# A minibinder on the edge strand of MT2085

A proline sits in the loop leading into the last strand of our target, the universal stress protein MT2085 from Arthrobacter. Around it lie hydrophobic side chains and exposed backbone, which a 71-residue minibinder sets out to cover. Every structure and outcome here is a computed prediction, untested by experiment.

The target: MLMKHGSPVKRIIVGVDGSASSVEALRQAQRLAVPSGAKILATTYWDYPQIHDGYLAMGIDGFEESAKNILTEALHEAFGSDVPRNVVPKLVRCHPREGLIEATRDADILVVGRRGQGAFGILLGSISSACVAHSHCPVLVVHELPKPRAHTQEKDEAVIEPRKDL

The starting binder: EDKRTKILVAFPLDDPKNTRKIGEFILEISASGVKIEEFKFYPKDGGDSKEDKKAFIEFAEEIARALASAN

Structure prediction before any mutation:
């Protein structure tokens, strides 16, 4: 049974943003949870953008629905059609940095994906590094290592993710 | 061509005024198992950290064991 300070781990929070590393964070969190029967709160954070013209056109439900789809797709990618019963999806209206750090007050472990920057000495994304610095519980930052030169760079460049500059 | 996963584990001091790391380590997960690497401690002082170090080591071993048994 997984223990923290002599107490069993019962509550694991996973930050899910739909990235490949957040999907792997879900898988690793479940591997931790199975021996102890811990609950996993698979949590996606969303909020309204500061630019209001776009979301007025979409209505309030558009941003929350997009977050729901991100979470649902990540769960399917991690676990297939049979999402384990101990994995509970959650949507939270909050900025991810503040939301994740606040959630660690009531969690035994926080699990998040890593986002590398390429700059030496900065191996974490802004959200994961904030969790490491400010978390109130142990934090696991999950990083899948690409196989050496498995053409990952071409795929990264080909996936030009939009900053919705429209 | 084994897929490898590295996990940075950061273990904070549970201090409401000062959320600082007590230590960190890296787990490498592969087809051959789980390996603990780059074990680092950041104690506030040298003398009173033995209990924190023991708790950190025990946690590192528990995490590694849990991930290894689920392979």
């Amino acid at each position: 049974m997984l223990m923290k300070h002599g107490s069993p781990v019962k509550r694991i929070i996973v930050g899910v943003d739909g990235s490949a590393s957040s999907v792997e964070a879900l898988r690793q969190a479940q591997r931790l949870a199975v021996p102890s029967g811990a609950k996993i709160l698979a949590t996606t954070y969303w909020d309204y953008p500061q630019i209001h013209d776009g979301y007025l056109a979409m209505g309030i439900d558009g941003f929350e629905e997009s977050a729901k789809n991100i979470l649902t797709e990540a769960l399917h990618e991690a676990f297939g059609s049979d999402v384990p019963r101990n994995v509970v999806p959650k949507l939270v209206r909050c900025h991810p940095r503040e939301g994740l750090i606040e959630a660690t007050r009531d969690a035994d472990i926080l699990v998040v994906g890593r986002r590398g920057q390429g700059a030496f000495g900065i191996l974490l994304g802004s959200i994961s590094s904030a969790c490491v610095a400010h978390s109130h519980c142990p934090v696991l930052v999950v990083h899948e290592l690409p196989k050496p030169r498995a053409h990952t760079q071409e795929k990264d460049e080909a996936v030009i993710e939009p900053r919705k500059d429209l | 061509e084994d897929k490898r996963t590295k996990i940075l584990v950061a273990f904070p001091l549970d201090d409401p005024k000062n959320t600082r790391k007590i230590g960190e380590f890296i787990l490498e997960i592969s087809a051959s198992g789980v390996k603990i690497e780059e074990f680092k401690f950041y104690p506030k002082d040298g003398g009173d950290s033995k209990e924190d170090k023991k708790a950190f080591i025990e946690f590192a071993e528990e995490i590694a064991r849990a991930l290894a048994s689920a392979n």

That proline is the target's P138. The binder's first strand runs past it, pairing with the target's backbone at V139, V141 and H143, while the binder's first helix lies against the target's L2, R31, L32 and I109. Each round makes one substitution in the running best, and a numbered "position" always belongs to the binder.

## The opening loop and the paired strand

We begin with K to R at position 3. The lysine forms salt bridges with the target's E24 and E144, close to the like charge of its R27. Would the variant be predicted to bind weaker than the running best, or stronger? Probably neither; roughly equal. The arginine loses the salt bridges and settles near the target's positive K147. Those pairings may be worth little, as is common where water competes for charges. K3 stays.

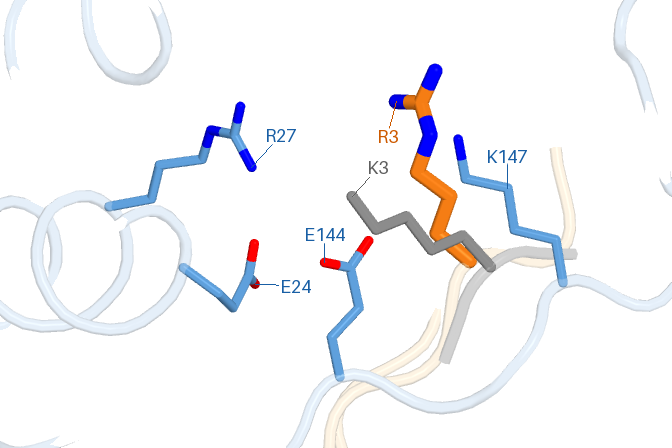
K to R at position 3 near the target's E24, R27, E144 and K147, with the old side chain gray, the new one orange and target residues blue. Dashes in these pictures mark polar contacts in a single prediction; the description keeps to bonds found in a majority of the models.

Now take A to R at position 10. The alanine touches the target's V132 and shares a backbone hydrogen bond with its V139. Does this improve predicted binding, or is it a liability? It's a liability. The arginine keeps those contacts, and the binder's D2 gains one with the target's K147, so no lost contact explains the result. A long, charged side chain plausibly fits poorly beside a valine. We keep the alanine.

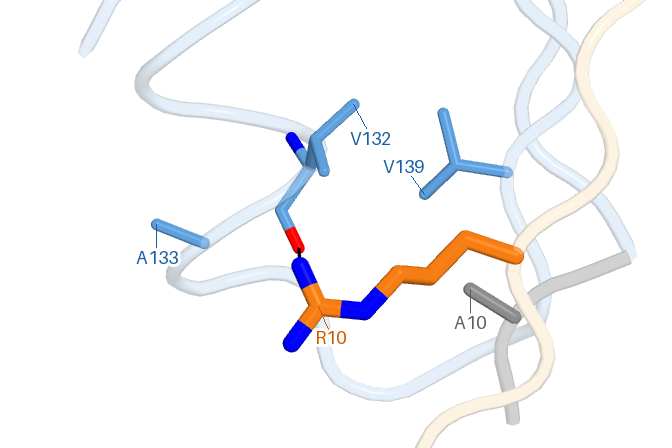
A to R at position 10, with the target's V132, A133 and V139.

## The helix and the end of the strand

Consider A to I at position 64, where the alanine sits in the first helix without steady target contact. Can you tell me whether this improves or worsens modelled binding? Improves it, and the variant becomes the running best. The isoleucine makes no steady contact either, although the binder's L8 now rests against the target's V141. The larger side chain might firm up the binder's own packing, but the contacts cannot establish that.

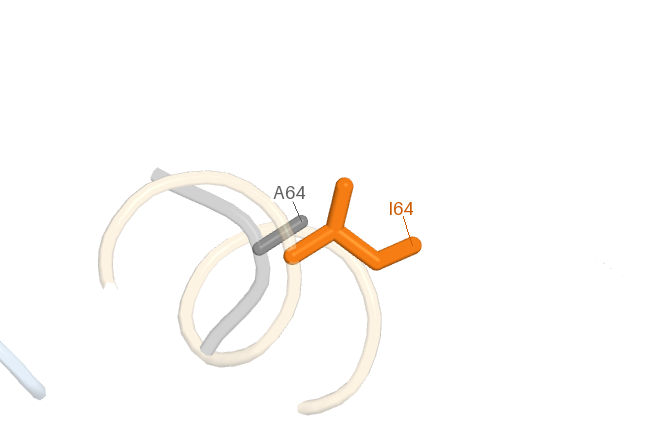
A to I at position 64, with no target residue near enough to draw.

Next is P to V at position 12, where the proline lies against the target's C137 and P138. True or false: predicted binding changes very little. True. The valine touches the target's H136 and C137 instead. The binder's T19 gains a hydrogen bond to H136, while contacts with the target's H5, V132 and H134 fall away. One small hydrophobic side chain seems to serve about as well as another, and P12 remains.

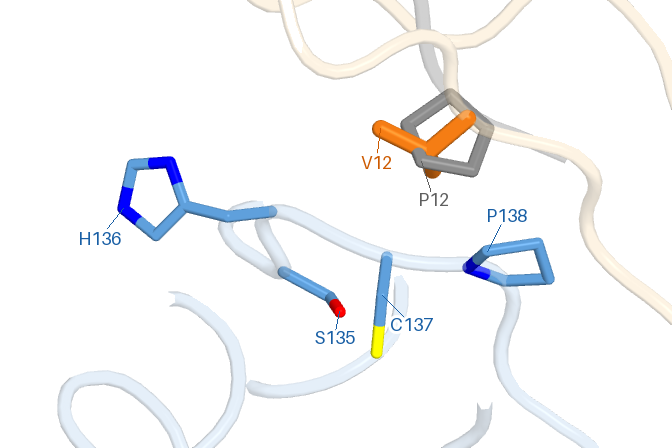
P to V at position 12, with the target's S135, H136, C137 and P138.

## The middle of the strand and the surface around P138

Try L to P at position 8. The leucine touches the target's V141 and hydrogen-bonds to it through the backbone. Should we expect weaker binding than the running best, or stronger? Much weaker, most likely. No reliable bound arrangement emerges. Proline has no amide hydrogen to donate and bends a strand, so it probably breaks the pairing. L8 is retained.

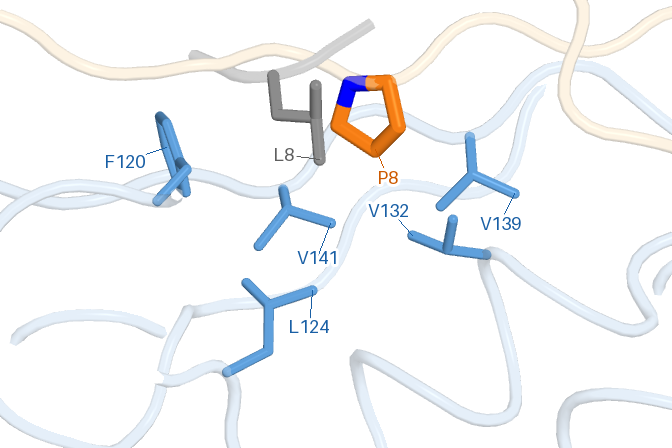
L to P at position 8, laid onto the earlier design's pose, with the target's F120, L124, V132, V139 and V141.

In the helix we have F to E at position 59. The phenylalanine rests on the target's K4, I109 and P138. Is this a predicted improvement or a liability? A liability. The glutamate only grazes the target's H5, and the binder's F11, D14 and T19 lose contacts with H5 or H136. A carboxylate is presumably a poor replacement for a ring covering this largely nonpolar patch, so F59 stays.

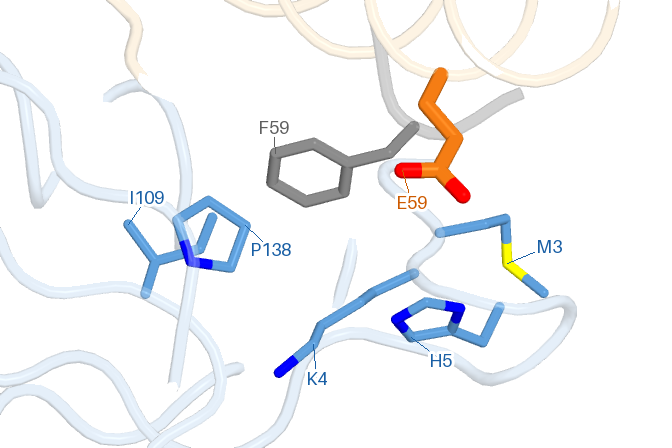
F to E at position 59, with the target's M3, K4, H5, I109 and P138.

Then comes F to T at position 11, whose ring touches the target's H5 and P138. Does modelled binding improve or worsen? It worsens. Threonine hardly reaches P138, and the binder's T19 leaves the target's H136. The binder's E62 gains a hydrogen bond to the backbone of the target's M3, but the overall result is still a loss. Threonine suits strands, so the likely problem is its short reach. We keep F11.

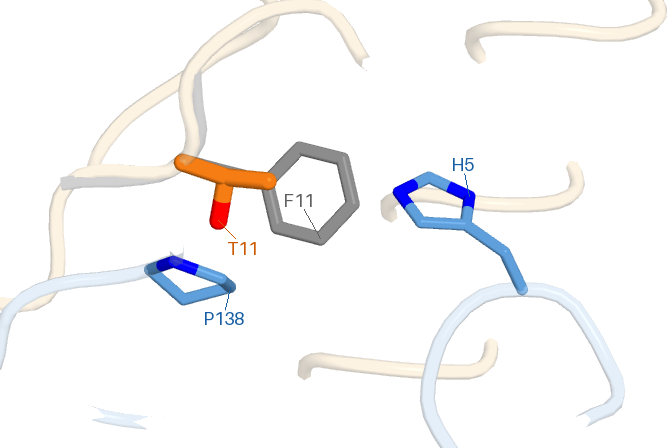
F to T at position 11, with the target's H5 and P138.

## The loops flanking the strand

Look at D to E at position 2. In the running best, the aspartate forms a salt bridge with the target's K147. True or false: this makes little difference to computed binding. True. The glutamate has no steady partner; elsewhere, the binder's L8 picks up the target's L124 and its D14 loses the target's H5. Again a charge pair at the rim appears dispensable. D2 stays.

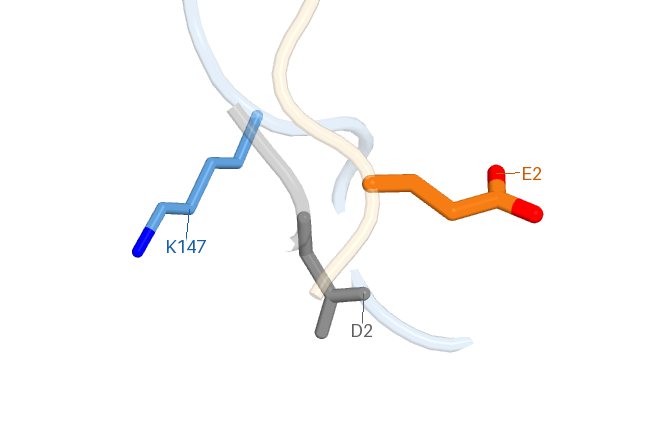
D to E at position 2, with the target's K147.

Beyond the strand's other end is D to S at position 14, where the aspartate leans on the target's H5. Would predicted binding be weaker or stronger? Probably neither. The serine merely brushes the target's H136, which suggests that the aspartate's contact contributes little. The running best is unchanged.

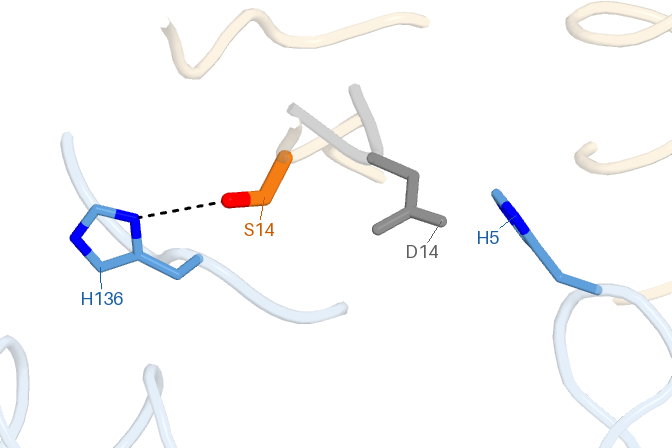
D to S at position 14, with the target's H5 and H136.

## The strands and their side chains

We return to A to R at position 10, now with I64 present and the alanine making only its backbone bond to the target's V139. Is it expected to help here, or be a liability? It's a liability. The arginine keeps that bond, touches the target's V132 and hydrogen-bonds to its backbone. However, the binder's D14 loses the target's H5, and its T19 loses H134 and H136. Making room for arginine may displace the neighbouring loop, so A10 remains.

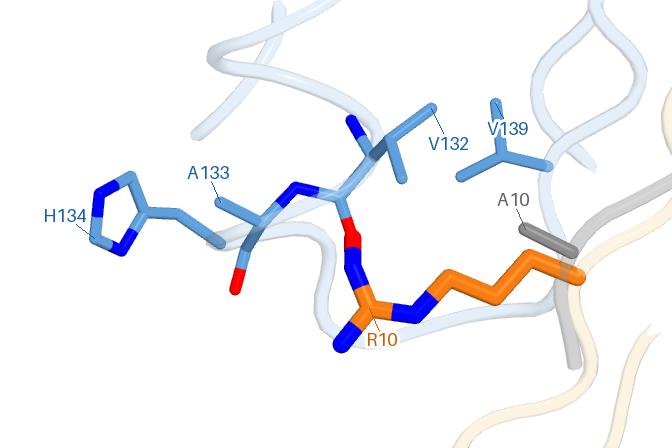
A to R at position 10, with the target's V132, A133, H134 and V139.

In the second strand, take I to V at position 26, where the isoleucine has no steady target contact. Can you tell whether predicted binding improves or worsens? Neither; it looks neutral. The valine also makes no steady contact, though the binder's E62 now touches the target's M3. Both side chains are branched and suit a strand, which may explain the tolerance. I26 stays.

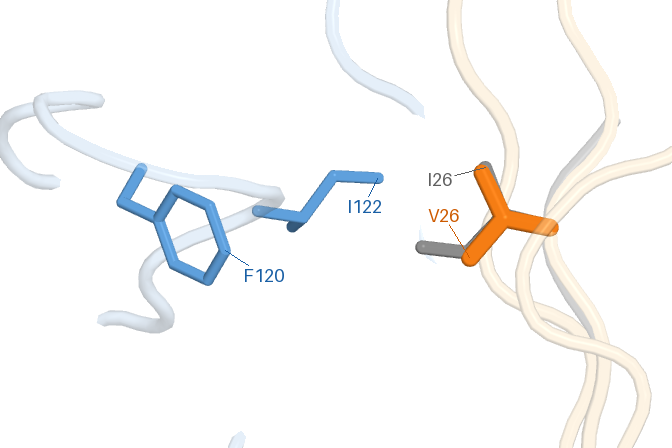
I to V at position 26, with the target's F120 and I122.

Back in the paired strand, consider V to W at position 9. The valine sits against the target's L140. True or false: modelled binding changes very little. False; it deteriorates sharply, and the complex can no longer be placed with confidence. Tryptophan is probably too bulky for the space valine fills, and it is not carried forward.

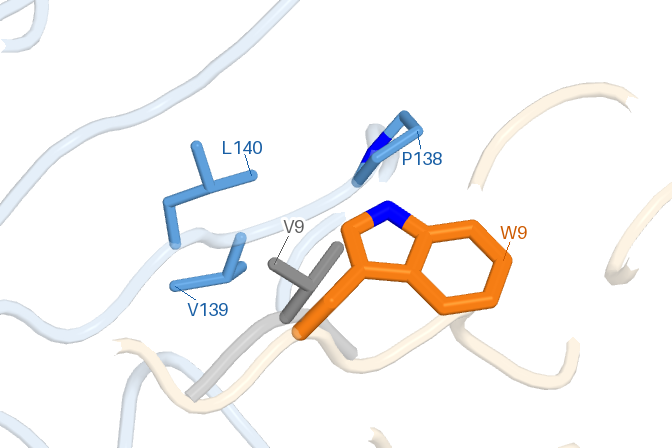
V to W at position 9, with the target's P138, V139 and L140.

What about V to S at position 9, replacing that same valine against the target's L140? Would binding be predicted weaker or stronger? Far weaker, most likely, again without a dependable binding arrangement. Serine offers little hydrophobic surface and favors strands less. Together with the tryptophan result, this suggests a snug space for a modest hydrophobic side chain. V9 stays.

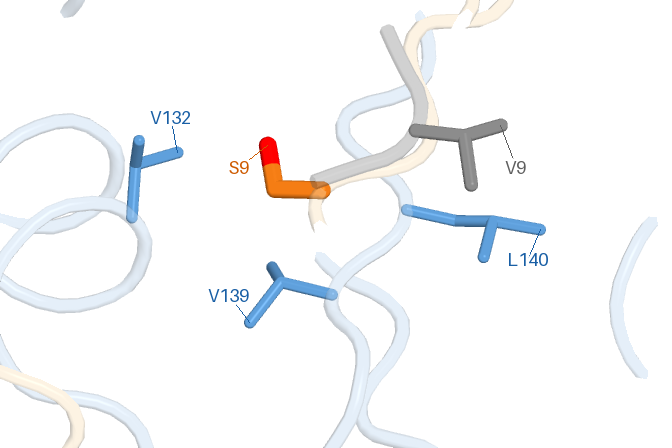
V to S at position 9, laid onto the earlier design's pose, with the target's V132, V139 and L140.

## The target's P138 loop and its neighbours

Now try P to Y at position 12, where the proline still touches the target's C137 and P138. Does this improve computed binding, or is it a liability? It improves it, giving a new running best. The tyrosine spreads over the target's S135, C137, P138 and V139. Its side chain hydrogen-bonds to the backbone of the target's V132, and its own backbone bonds to the target's H5.

The binder's T19 also gains a bond to the target's S135 backbone, while contacts with the target's E24, V132 and H134 are lost elsewhere. Since valine made little difference here, simply removing proline seems insufficient. The gain likely comes from a broad ring with a hydroxyl that reaches exposed backbone.

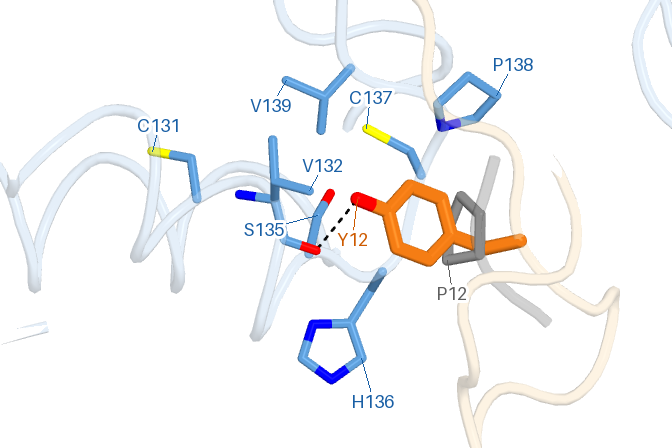
P to Y at position 12, with the target's C131, V132, S135, H136, C137, P138 and V139.

Next is F to M at position 59, the ring on the target's K4, I109 and P138. Does predicted binding improve or worsen? It worsens. Methionine finds no steady contact, and the binder's F11 and Y12 lose their links to the target's H5, although its L67 gains the target's Q28. With glutamate also worse, the patch appears to need the ring's breadth and rigidity as well as its nonpolar character. F59 is kept.

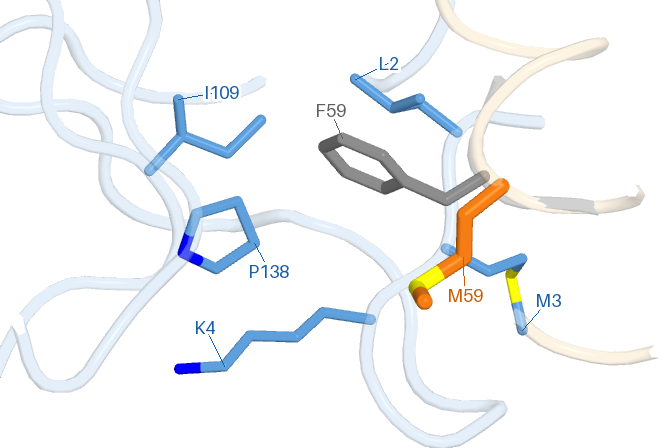
F to M at position 59, with the target's L2, M3, K4, I109 and P138.

Consider A to Q at position 10, where the alanine's backbone pairs with the target's V139. True or false: expected binding changes very little. False; it deteriorates greatly. The glutamine keeps the pairing and touches the target's V132, as Y12 now does, and the binder's T5 bonds to the target's E24. But the binder's Y12 and D14 lose the target's H5, and its T19 loses the bond to S135. Glutamine is uncharged, so long, polar bulk is the likely problem it shares with arginine. A10 stays.

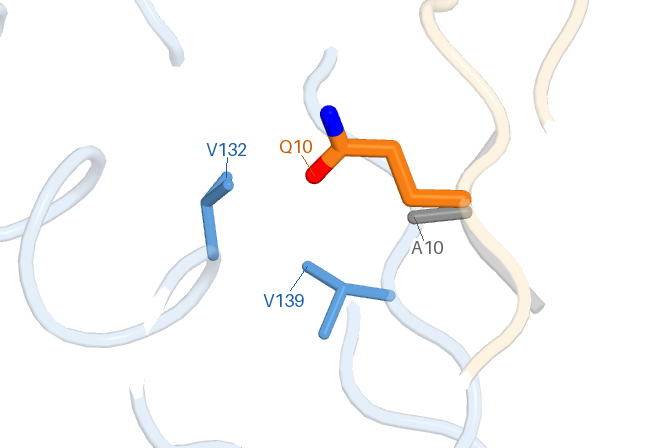
A to Q at position 10, with the target's V132 and V139.

## The binder's third strand

Take F to I at position 39, a phenylalanine with no steady target contact. Would predicted binding be weaker or stronger? Probably neither; roughly equal. The isoleucine likewise stays clear of the target, and the binder seems to accommodate either hydrophobic residue. F39 remains.

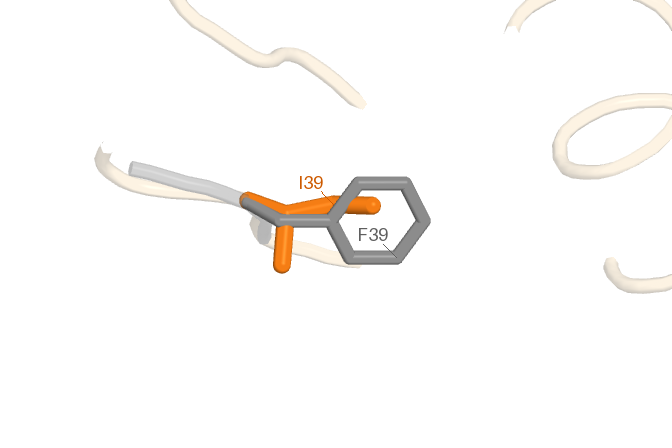
F to I at position 39, with no target residue near enough to draw.

## What this target asks of a binder

The best design carries A to I at position 64 and P to Y at position 12. It is predicted to bind far better than the starting binder, with a confidently modelled interface.

Its sequence: EDKRTKILVAFYLDDPKNTRKIGEFILEISASGVKIEEFKFYPKDGGDSKEDKKAFIEFAEEIIRALASAN

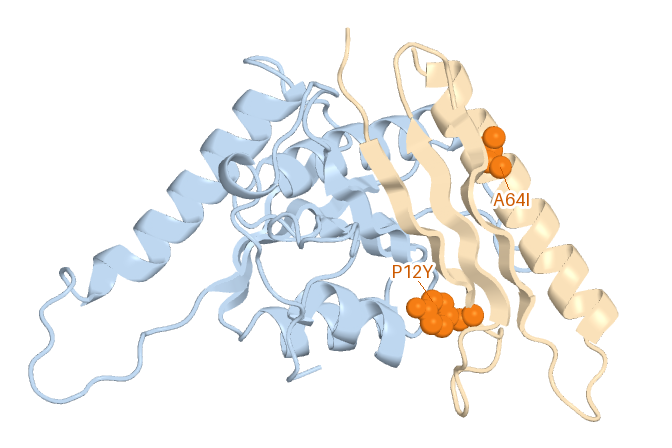
The final complex, with the target pale blue, the binder pale orange and the side chains that differ from the start as orange spheres.

The predictions favor an unbroken binder strand, with positions 4, 6, 8 and 10 pairing with the backbone of the target's L145, H143, V141 and V139. Along it, they favor leucine over proline at position 8, a compact hydrophobic valine at 9 against the target's L140, and a small alanine at 10.

Around the target's P138 they favor aromatic rings: phenylalanine at positions 11 and 59, and tyrosine at 12, whose hydroxyl can reach the target's backbone. Isoleucine is preferred to alanine at position 64, apparently for an indirect reason. The charged residues at positions 2, 3 and 14 tolerated the substitutions tried, as did positions 26 and 39.

The changes they disfavor are proline in the middle of the paired strand, a bulky or small polar residue at position 9, a long polar side chain at 10, and loss of the ring at 11 or 59.